User: The target is a Maf-like protein from Triticeae, possibly a single domain of it, and the binder is a 71-residue minibinder.

Target sequence: DTWNPRKQQDYLTASDQSLRTVQNPQLSSAREEPDMASSSNNSPSFKIILGSSSPARRAILSDMGYEFATMSADIDERAIRREKPEELVKALAEAKADAIKLNLVDGCADRDIRDPPTLLITSDQVVVSKGVIRERPRSMEEAREFIKAYSGDRALAVNYVLLTNLSTGATKGGWDIPEICFHHIPVEFIEEVVKEGDMTCVAGGLKLTHPSVLPFIKELVGTADGVRGLPRELTEKLIRESLEVNS

Starting binder: GREEFREIIRELEEMLERGDISPELREYISSLLKFIRYILANPGSRDLEKDLKHVSLSFKVIRRMFRREVQ

Predicted starting complex, target first:
């Protein structure tokens, strides 16, 4: 195959920006004082809480130009079960939002989140391969099994993004499902990745946008940011729609 | 640093010059080689230490495959 520098450059650039942002937050913004989340003439016209501890999601949202606070939802994700992956990620994103809303009621005045309005972003992702939902592996053996399932086959990164307008209580959500097609993945690579361990502590058992995986990816249908866990276009759309609800 | 990337490039290029490696291995080598060249062309925008760690993992795998194919 003929290498297309623009196509790979776009993919690698998005991945590189994410890694840089996570590793060195001061460099991700090029500024020490982040601006509030605003694209209007009055600043800030709204605030954002990112309800995620994911470094990738934080990096993507920052690269989109938003200022935000982060909060983690401490929920038992294993207690939430659905057979369909789309329903599972939706239920998980909703549970995260509910948990964060409860913490906010306990800890601060309602007026602080209403003027300007505060948008809460929660999301979840599972990987689907051979019809099986692949959440975070419970062991090195399970991670090995997941990665073997990708070899010579495809995987779907099933995302749901949920916007909760904390001023109105209204929600808007949507799905984004990129597809990754793999070459055969050598057993040698699988053993090295599992031994290292730092690439396998994610949904699906493999950081699919990690540069070391690149030689084994045949095709990506969708975006790297979607695979990393926060689909850019969907998130922008939901933010806009959450602010368009006048009342 | 840069010197380690150049050494990896040299070895990958030598592997590609052989006529007896599988098309699959050839694709892996070509893909990694293009990525390393991209890294070296854009050094200010990347964490080279972290890149080297990741490239080294893939290179190690490719090197083992190469040794098995040409024995």
């Amino acid at each position: 195959d003929t290498w297309n520098p623009r196509k790979q450059q776009d993919y690698l650039t998005a991945s590189d920006q994410s890694l840089r942002t996570v590793q060195n937050p001061q460099l991700s913004s090029a500024r020490e004082e982040p601006d509030m989340a605003s694209s209007s003439n009055n600043s800030p016209s709204f605030k954002i809480i990112l309800g995620s501890s994911s470094p990738a999601r934080r990096a993507i949202l920052s690269d989109m130009g938003y200022e935000f606070a982060t909060m983690s939802a401490d929920i038992d994700e294993r207690a939430i079960r659905r057979e369909k992956p789309e329903e599972l990620v939706k239920a998980l994103a909703e549970a995260k939002a509910d948990a964060i809303k409860l913490n906010l009621v306990d800890g601060c005045a309602d007026r602080d989140i209403r003027d300007p309005p505060t948008l809460l972003i929660t999301s979840d992702q599972v990987v689907v391969s051979k019809g099986v939902i692949r959440e975070r592996p419970r062991s090195m053996e399970e991670a090995r099994e997941f990665i073997k399932a990708y070899s010579g086959d495809r995987a779907l990164a099933v995302n749901y993004v949920l916007l909760t307008n904390l001023s109105t209580g209204a929600t808007k959500g949507g799905w984004d499902i990129p597809e990754i097609c793999f070459h055969h993945i050598p057993v040698e690579f699988i053993e090295e990745v599992v031994k290292e361990g730092d690439m396998t502590c994610v949904a699906g058992g493999l950081k699919l946008t990690h540069p070391s995986v690149l030689p084994f990816i045949k095709e990506l249908v969708g975006t790297a940011d979607g695979v990393r866990g926060l689909p850019r276009e969907l998130t922008e759309k939901l933010i806009r729609e959450s602010l368009e609800v006048n009342s | 640093g840069r010197e380690e990337f150049r050494e990896i490039i040299r070895e990958l290029e030598e592997m590609l010059e052989r006529g007896d490696i599988s098309p699959e291995l050839r694709e892996y080598i070509s893909s990694l080689l293009k990525f390393i060249r991209y890294i070296l062309a854009n050094p200010g925008s990347r964490d080279l230490e972290k890149d080297l760690k990741h490239v080294s993992l893939s290179f190690k795998v490719i090197r083992r495959m190469f040794r098995r194919e040409v024995q």

Where does the binder sit?

Expert: Its second and third helices lie against a largely helical site. There the target offers nonpolar surface at P186, F189, P211, L214, P215 and F216, alongside polar H183, H210 and S212 and acidic E188 and E192. All structures and binding effects here are computed, and would take experiments to confirm.

User: Does H54→Y strengthen the binder's hold on the target?

Expert: No, predicted binding gets weaker. Binder H54, in helix 3, rests against target H210 and hydrogen-bonds to it. The mutant has no reliable modelled placement, so it is only an inference that the larger ring crowds this spot. The starting design stays.

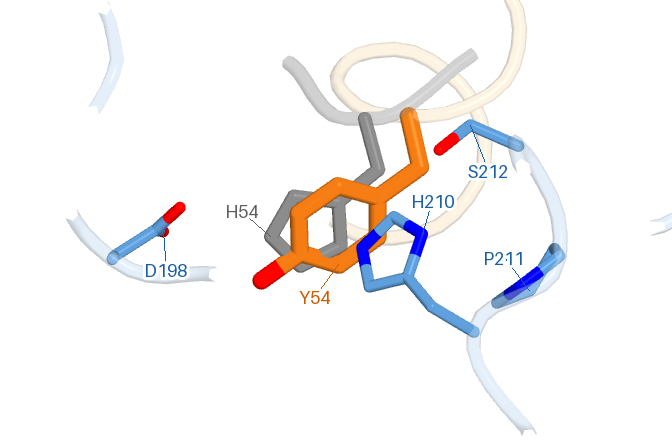
H54→Y is shown near target D198, H210, P211 and S212, with the old side chain gray, the new one orange and target residues blue. Only one of the repeated predictions is pictured each time, with dashes for its possible hydrogen bonds; only those that persist from model to model count as bonds in the text.

User: Is Y28→A + M65→Y likely to hurt the interaction?

Expert: Yes, it is predicted to hurt. Binder Y28, in helix 2, touches target H183, P186, P215 and F216 and hydrogen-bonds to the backbone of target H184. Binder M65, in helix 3, meets target P186. The mutant's position is uncertain. Alanine may leave a gap, or tyrosine may fit poorly at 65, but the effects cannot be separated.

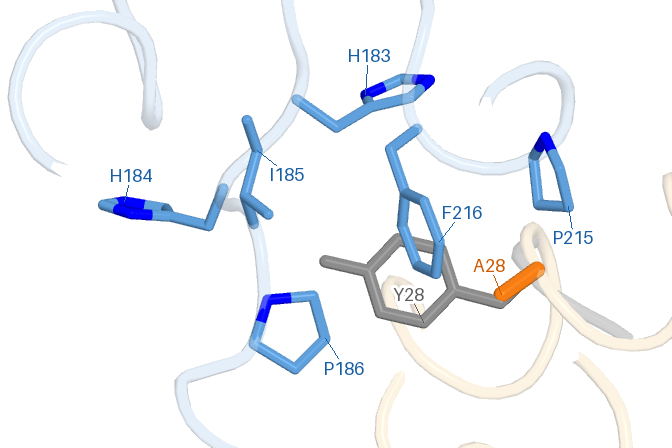
Y28→A is laid onto the earlier pose, beside target H183, H184, P186, P215 and F216.

User: True or false: with S31→Q, the binder no longer binds as well as the best design so far.

Expert: False; it is expected to bind about as well. Both side chains touch target P215 from helix 2, so glutamine's extra reach seems to add little. S31 stays.

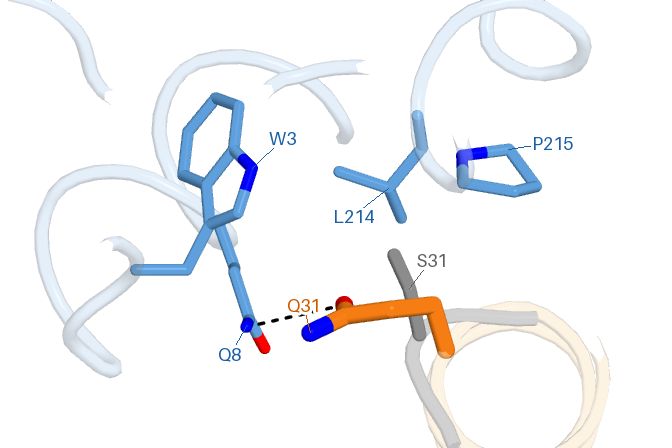
S31→Q is shown with target W3, Q8, L214 and P215.

User: Does H54→N + M65→F strengthen binding?

Expert: No, computed binding weakens, and no dependable bound arrangement emerges. Asparagine may not reproduce histidine's contact with target H210, and a rigid phenylalanine may suit target P186 less than flexible methionine does. Either could be responsible.

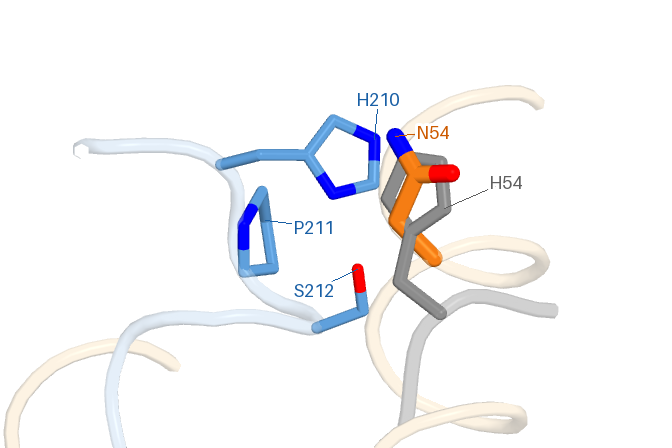
H54→N is shown with target H210, P211 and S212.

User: Could you tell me whether Y28→M + S45→K is likely to hurt the interaction?

Expert: It should actually help, according to the prediction. Binder M28 keeps contact with target H183, P215 and F216, giving up P186 and the hydrogen bond to H184. In the binder's loop, S45 has a backbone hydrogen bond to target R20, whereas K45 has no lasting partner. Binder E27 now reaches target H183, and binder L32 and I62 meet target P215 as binder S31 leaves it. Flexible methionine may let the helices settle around that proline, though neither substitution is tested alone. Both carry forward in the best design so far.

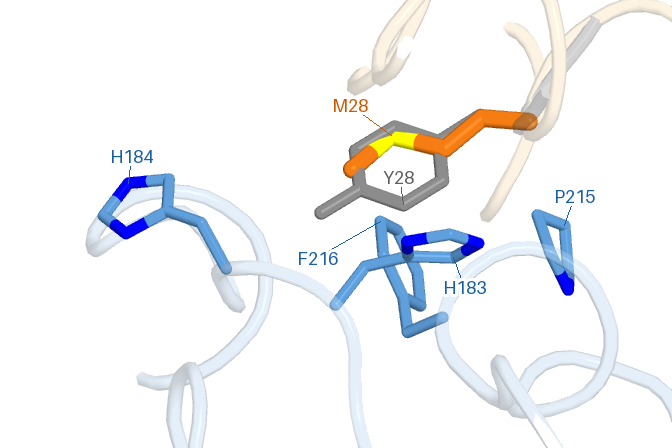
Y28→M is shown with the old binder laid onto the new pose, beside target H183, H184, P215 and F216.

User: True or false: with E24→F + D47→L, binding falls below that of the best design so far.

Expert: True; it is predicted to bind far less well. Binder E24, in helix 2, lies against target H183 and hydrogen-bonds to the backbone of target H184, while binder D47, in the loop, has no stable contact. The mutant cannot be placed reliably. Phenylalanine's side chain cannot hydrogen-bond, a plausible cost, but leucine might also disturb the loop.

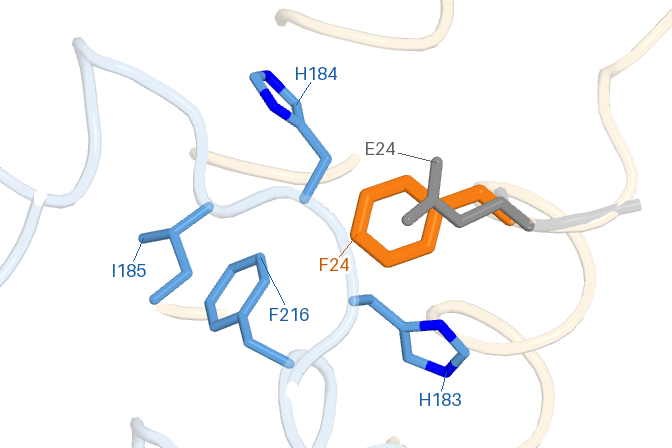
E24→F is laid onto the earlier pose, beside target H183, H184, I185 and F216.

User: Does K45→R + S58→F tighten the binder's hold?

Expert: No, modelled binding gets much weaker, with no clear bound position. Binder S58, in helix 3, touches target P215 and hydrogen-bonds to the backbone of target S212, where a bulky ring may not fit. K45→R keeps the charge at a loop position without a steady partner, so it seems the milder change, though this pair cannot establish that.

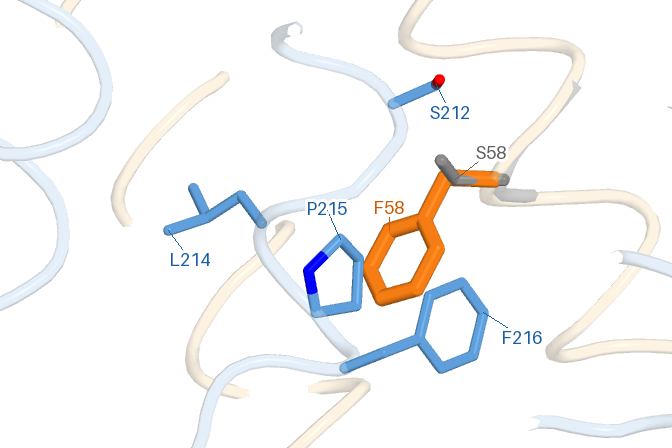
S58→F is laid onto the earlier pose, beside target S212, L214, P215 and F216.

User: Is L32→Y + F35→M likely to harm the interaction?

Expert: Yes, the prediction is weaker binding. In helix 2, Y32 still touches target P215, while M35 keeps phenylalanine's contacts with target P211 and L214 and adds L12. Binder Y38 gains contact with target Q9, and binder R46 hydrogen-bonds to the backbone of target L12. Binder S58 trades its hydrogen bond to target S212 for simple contact. These changes don't clearly explain the decline, and added contacts need not mean a better fit.

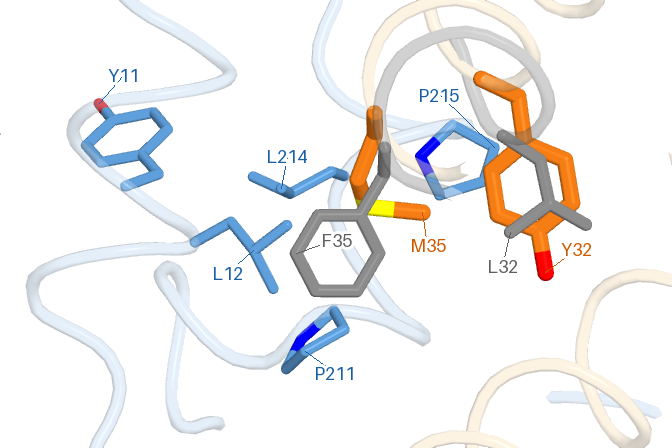
L32→Y + F35→M is shown with target Y11, L12, P211, L214 and P215.

User: True or false: F35→E leaves the binder weaker than the best design so far.

Expert: True; it is computed to bind less well. Glutamate still meets target P211 and L214, but the binder shifts, and its S31 gains a hydrogen bond to the backbone of target L214. Putting a charge against nonpolar side chains probably costs more than that bond returns.

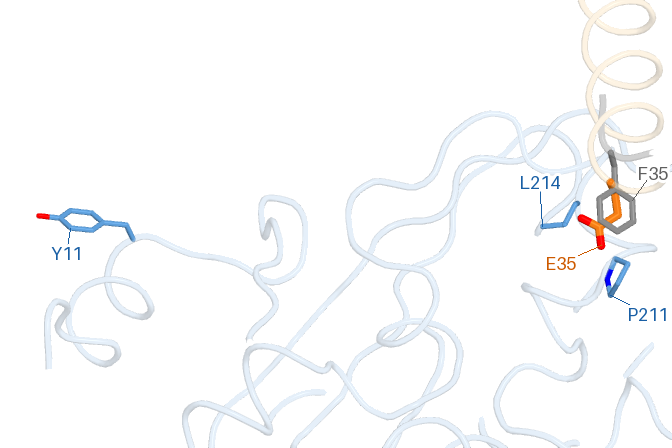
F35→E is shown with target Y11, P211 and L214.

User: Does R46→L + S58→T strengthen binding?

Expert: No, it is expected to weaken, and the mutant's placement is unresolved. Binder loop residue R46 forms a salt bridge with target D16 in the starting design, but has no steady partner in the best design so far. Threonine keeps serine's hydroxyl yet adds a methyl group, which may crowd target S212 and P215. The loop change could also contribute.

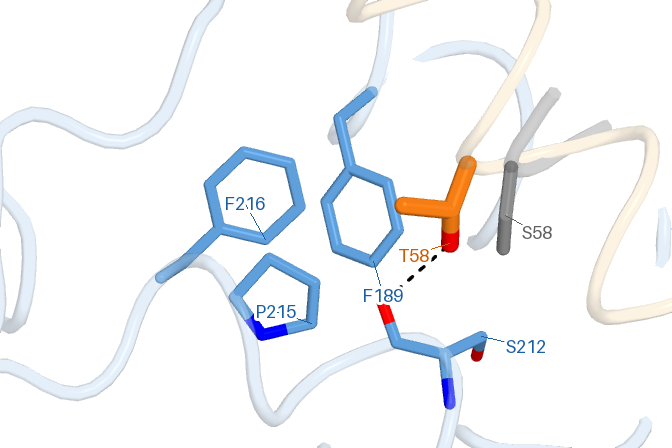
S58→T is shown with target F189, S212, P215 and F216.

User: Would K50→Y + V61→L be likely to hurt?

Expert: Yes, the predicted loss is large. Both sit in helix 3, where K50 now makes no consistent contact and V61 nestles against target P186, E188 and F189. No trustworthy arrangement emerges for the mutant. Leucine may be too long for valine's niche, although tyrosine's effect is not isolated.

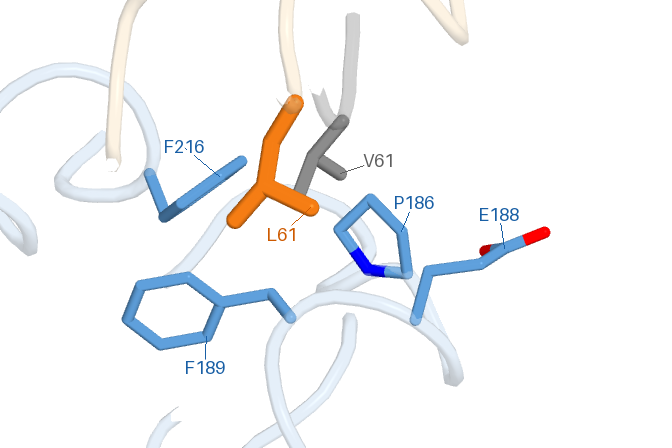
V61→L is shown with target P186, E188, F189 and F216.

User: True or false: with L57→I, the binder no longer matches the best design so far.

Expert: False; predicted binding is about the same. The binder shifts, but isoleucine meets target F189 and E192 from helix 3 just as leucine does, suggesting that either nonpolar shape serves. L57 stays.

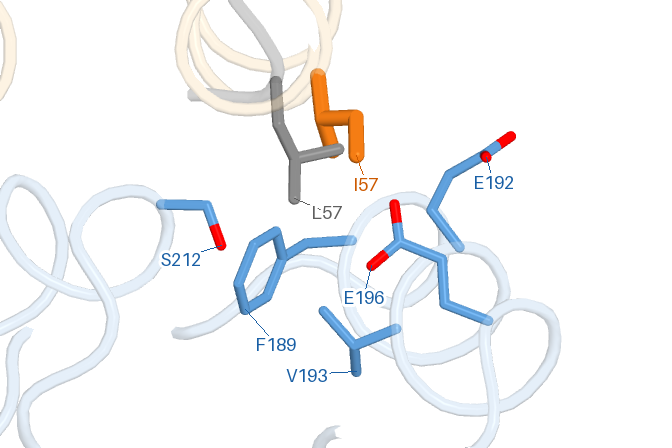
L57→I is shown with target F189, E192, V193, E196 and S212.

User: Does S58→I improve the hold on the target?

Expert: No, computed binding gets far weaker, and the bound position becomes uncertain. Isoleucine removes the hydroxyl that bonds to the backbone of target S212 and adds branched bulk beside target P215. This substitution stands alone, so position 58 itself is sensitive. Crowding would also fit the phenylalanine and threonine mutants.

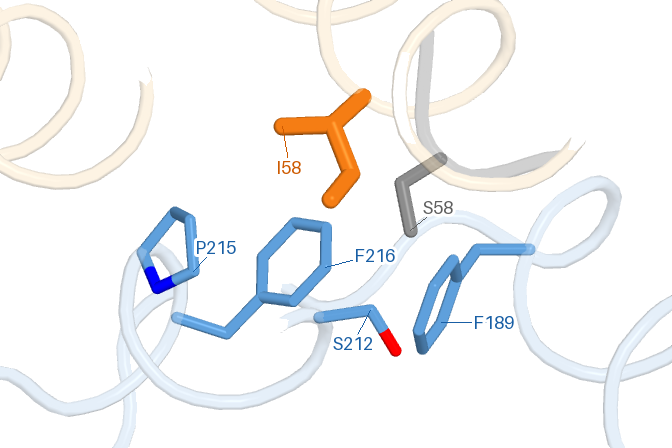
S58→I is shown with target F189, S212, P215 and F216.

User: Is H54→Y likely to hurt now that the binder carries M28 and K45?

Expert: Yes, it is predicted to hurt badly. Binder H54 still touches and hydrogen-bonds to target H210 in this background, and with tyrosine the binder again cannot be positioned with confidence. The larger ring may simply lack room.

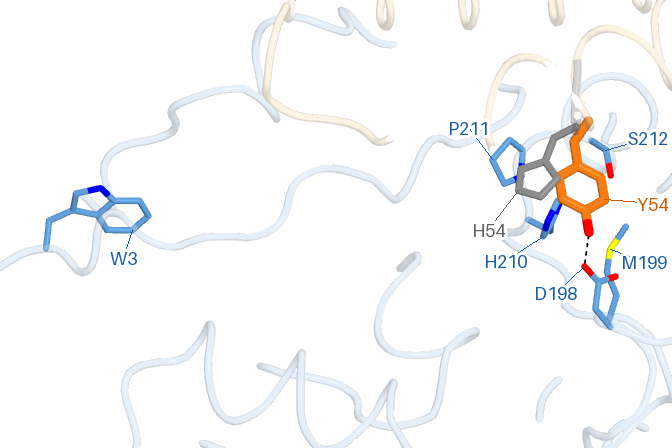
H54→Y is shown with target W3, D198, M199, H210, P211 and S212.

User: True or false: with H54→G, the binder binds less well than the best design so far.

Expert: False; it is predicted to bind far better. Glycine gives up the hydrogen bond to target H210 and only grazes that residue and target S212. Binder L57 and S58 now rest against target S212, although S58 loses its hydrogen bond there. Removing the side chain may let helix 3 sit closer, which neither tyrosine nor asparagine would allow. The substitution is kept.

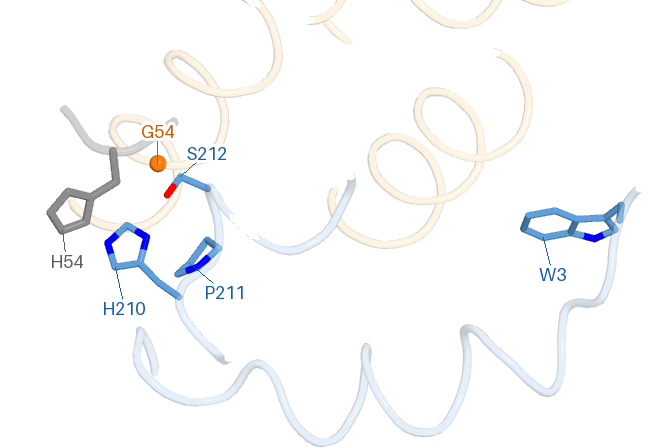
H54→G is shown with target W3, H210, P211 and S212.

User: Which design is best overall?

Expert: The one carrying Y28→M + S45→K + H54→G. It is predicted to bind far better than the start, with a confidently modelled interface.

Final binder: GREEFREIIRELEEMLERGDISPELREMISSLLKFIRYILANPGKRDLEKDLKGVSLSFKVIRRMFRREVQ

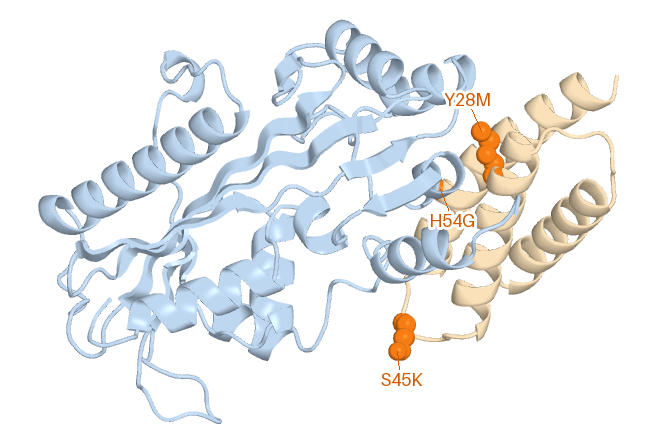
The whole final complex is shown with the target pale blue, the binder pale orange and the side chains that differ from the start as orange spheres.

User: What does this target want from a binder?

Expert: The predictions favor close nonpolar contact around the target's prolines. From helix 2, binder M28 and L32 cover target P215, while binder F35 meets target L12, P211 and L214. From helix 3, leucine or isoleucine at 57 meets target F189, compact V61 fits against target P186, F189 and F216, and binder I62 and M65 touch target P215 and P186 respectively.

Polar side chains complete the modelled interface. Binder E24 hydrogen-bonds to the backbone of target H184, and binder E27 to target H183. Positively charged binder K60 and R68 form salt bridges with target E192 and E188 respectively.

Facing target H210 and S212, the predictions favor very small residues, glycine at 54 and serine at 58, even at the cost of hydrogen bonds. They argue against bulk at either position and against a negative charge at 35. Less firmly, because the substitutions come in pairs, they also disfavor phenylalanine at 24, alanine at 28, leucine at 61 and aromatic rings at 65.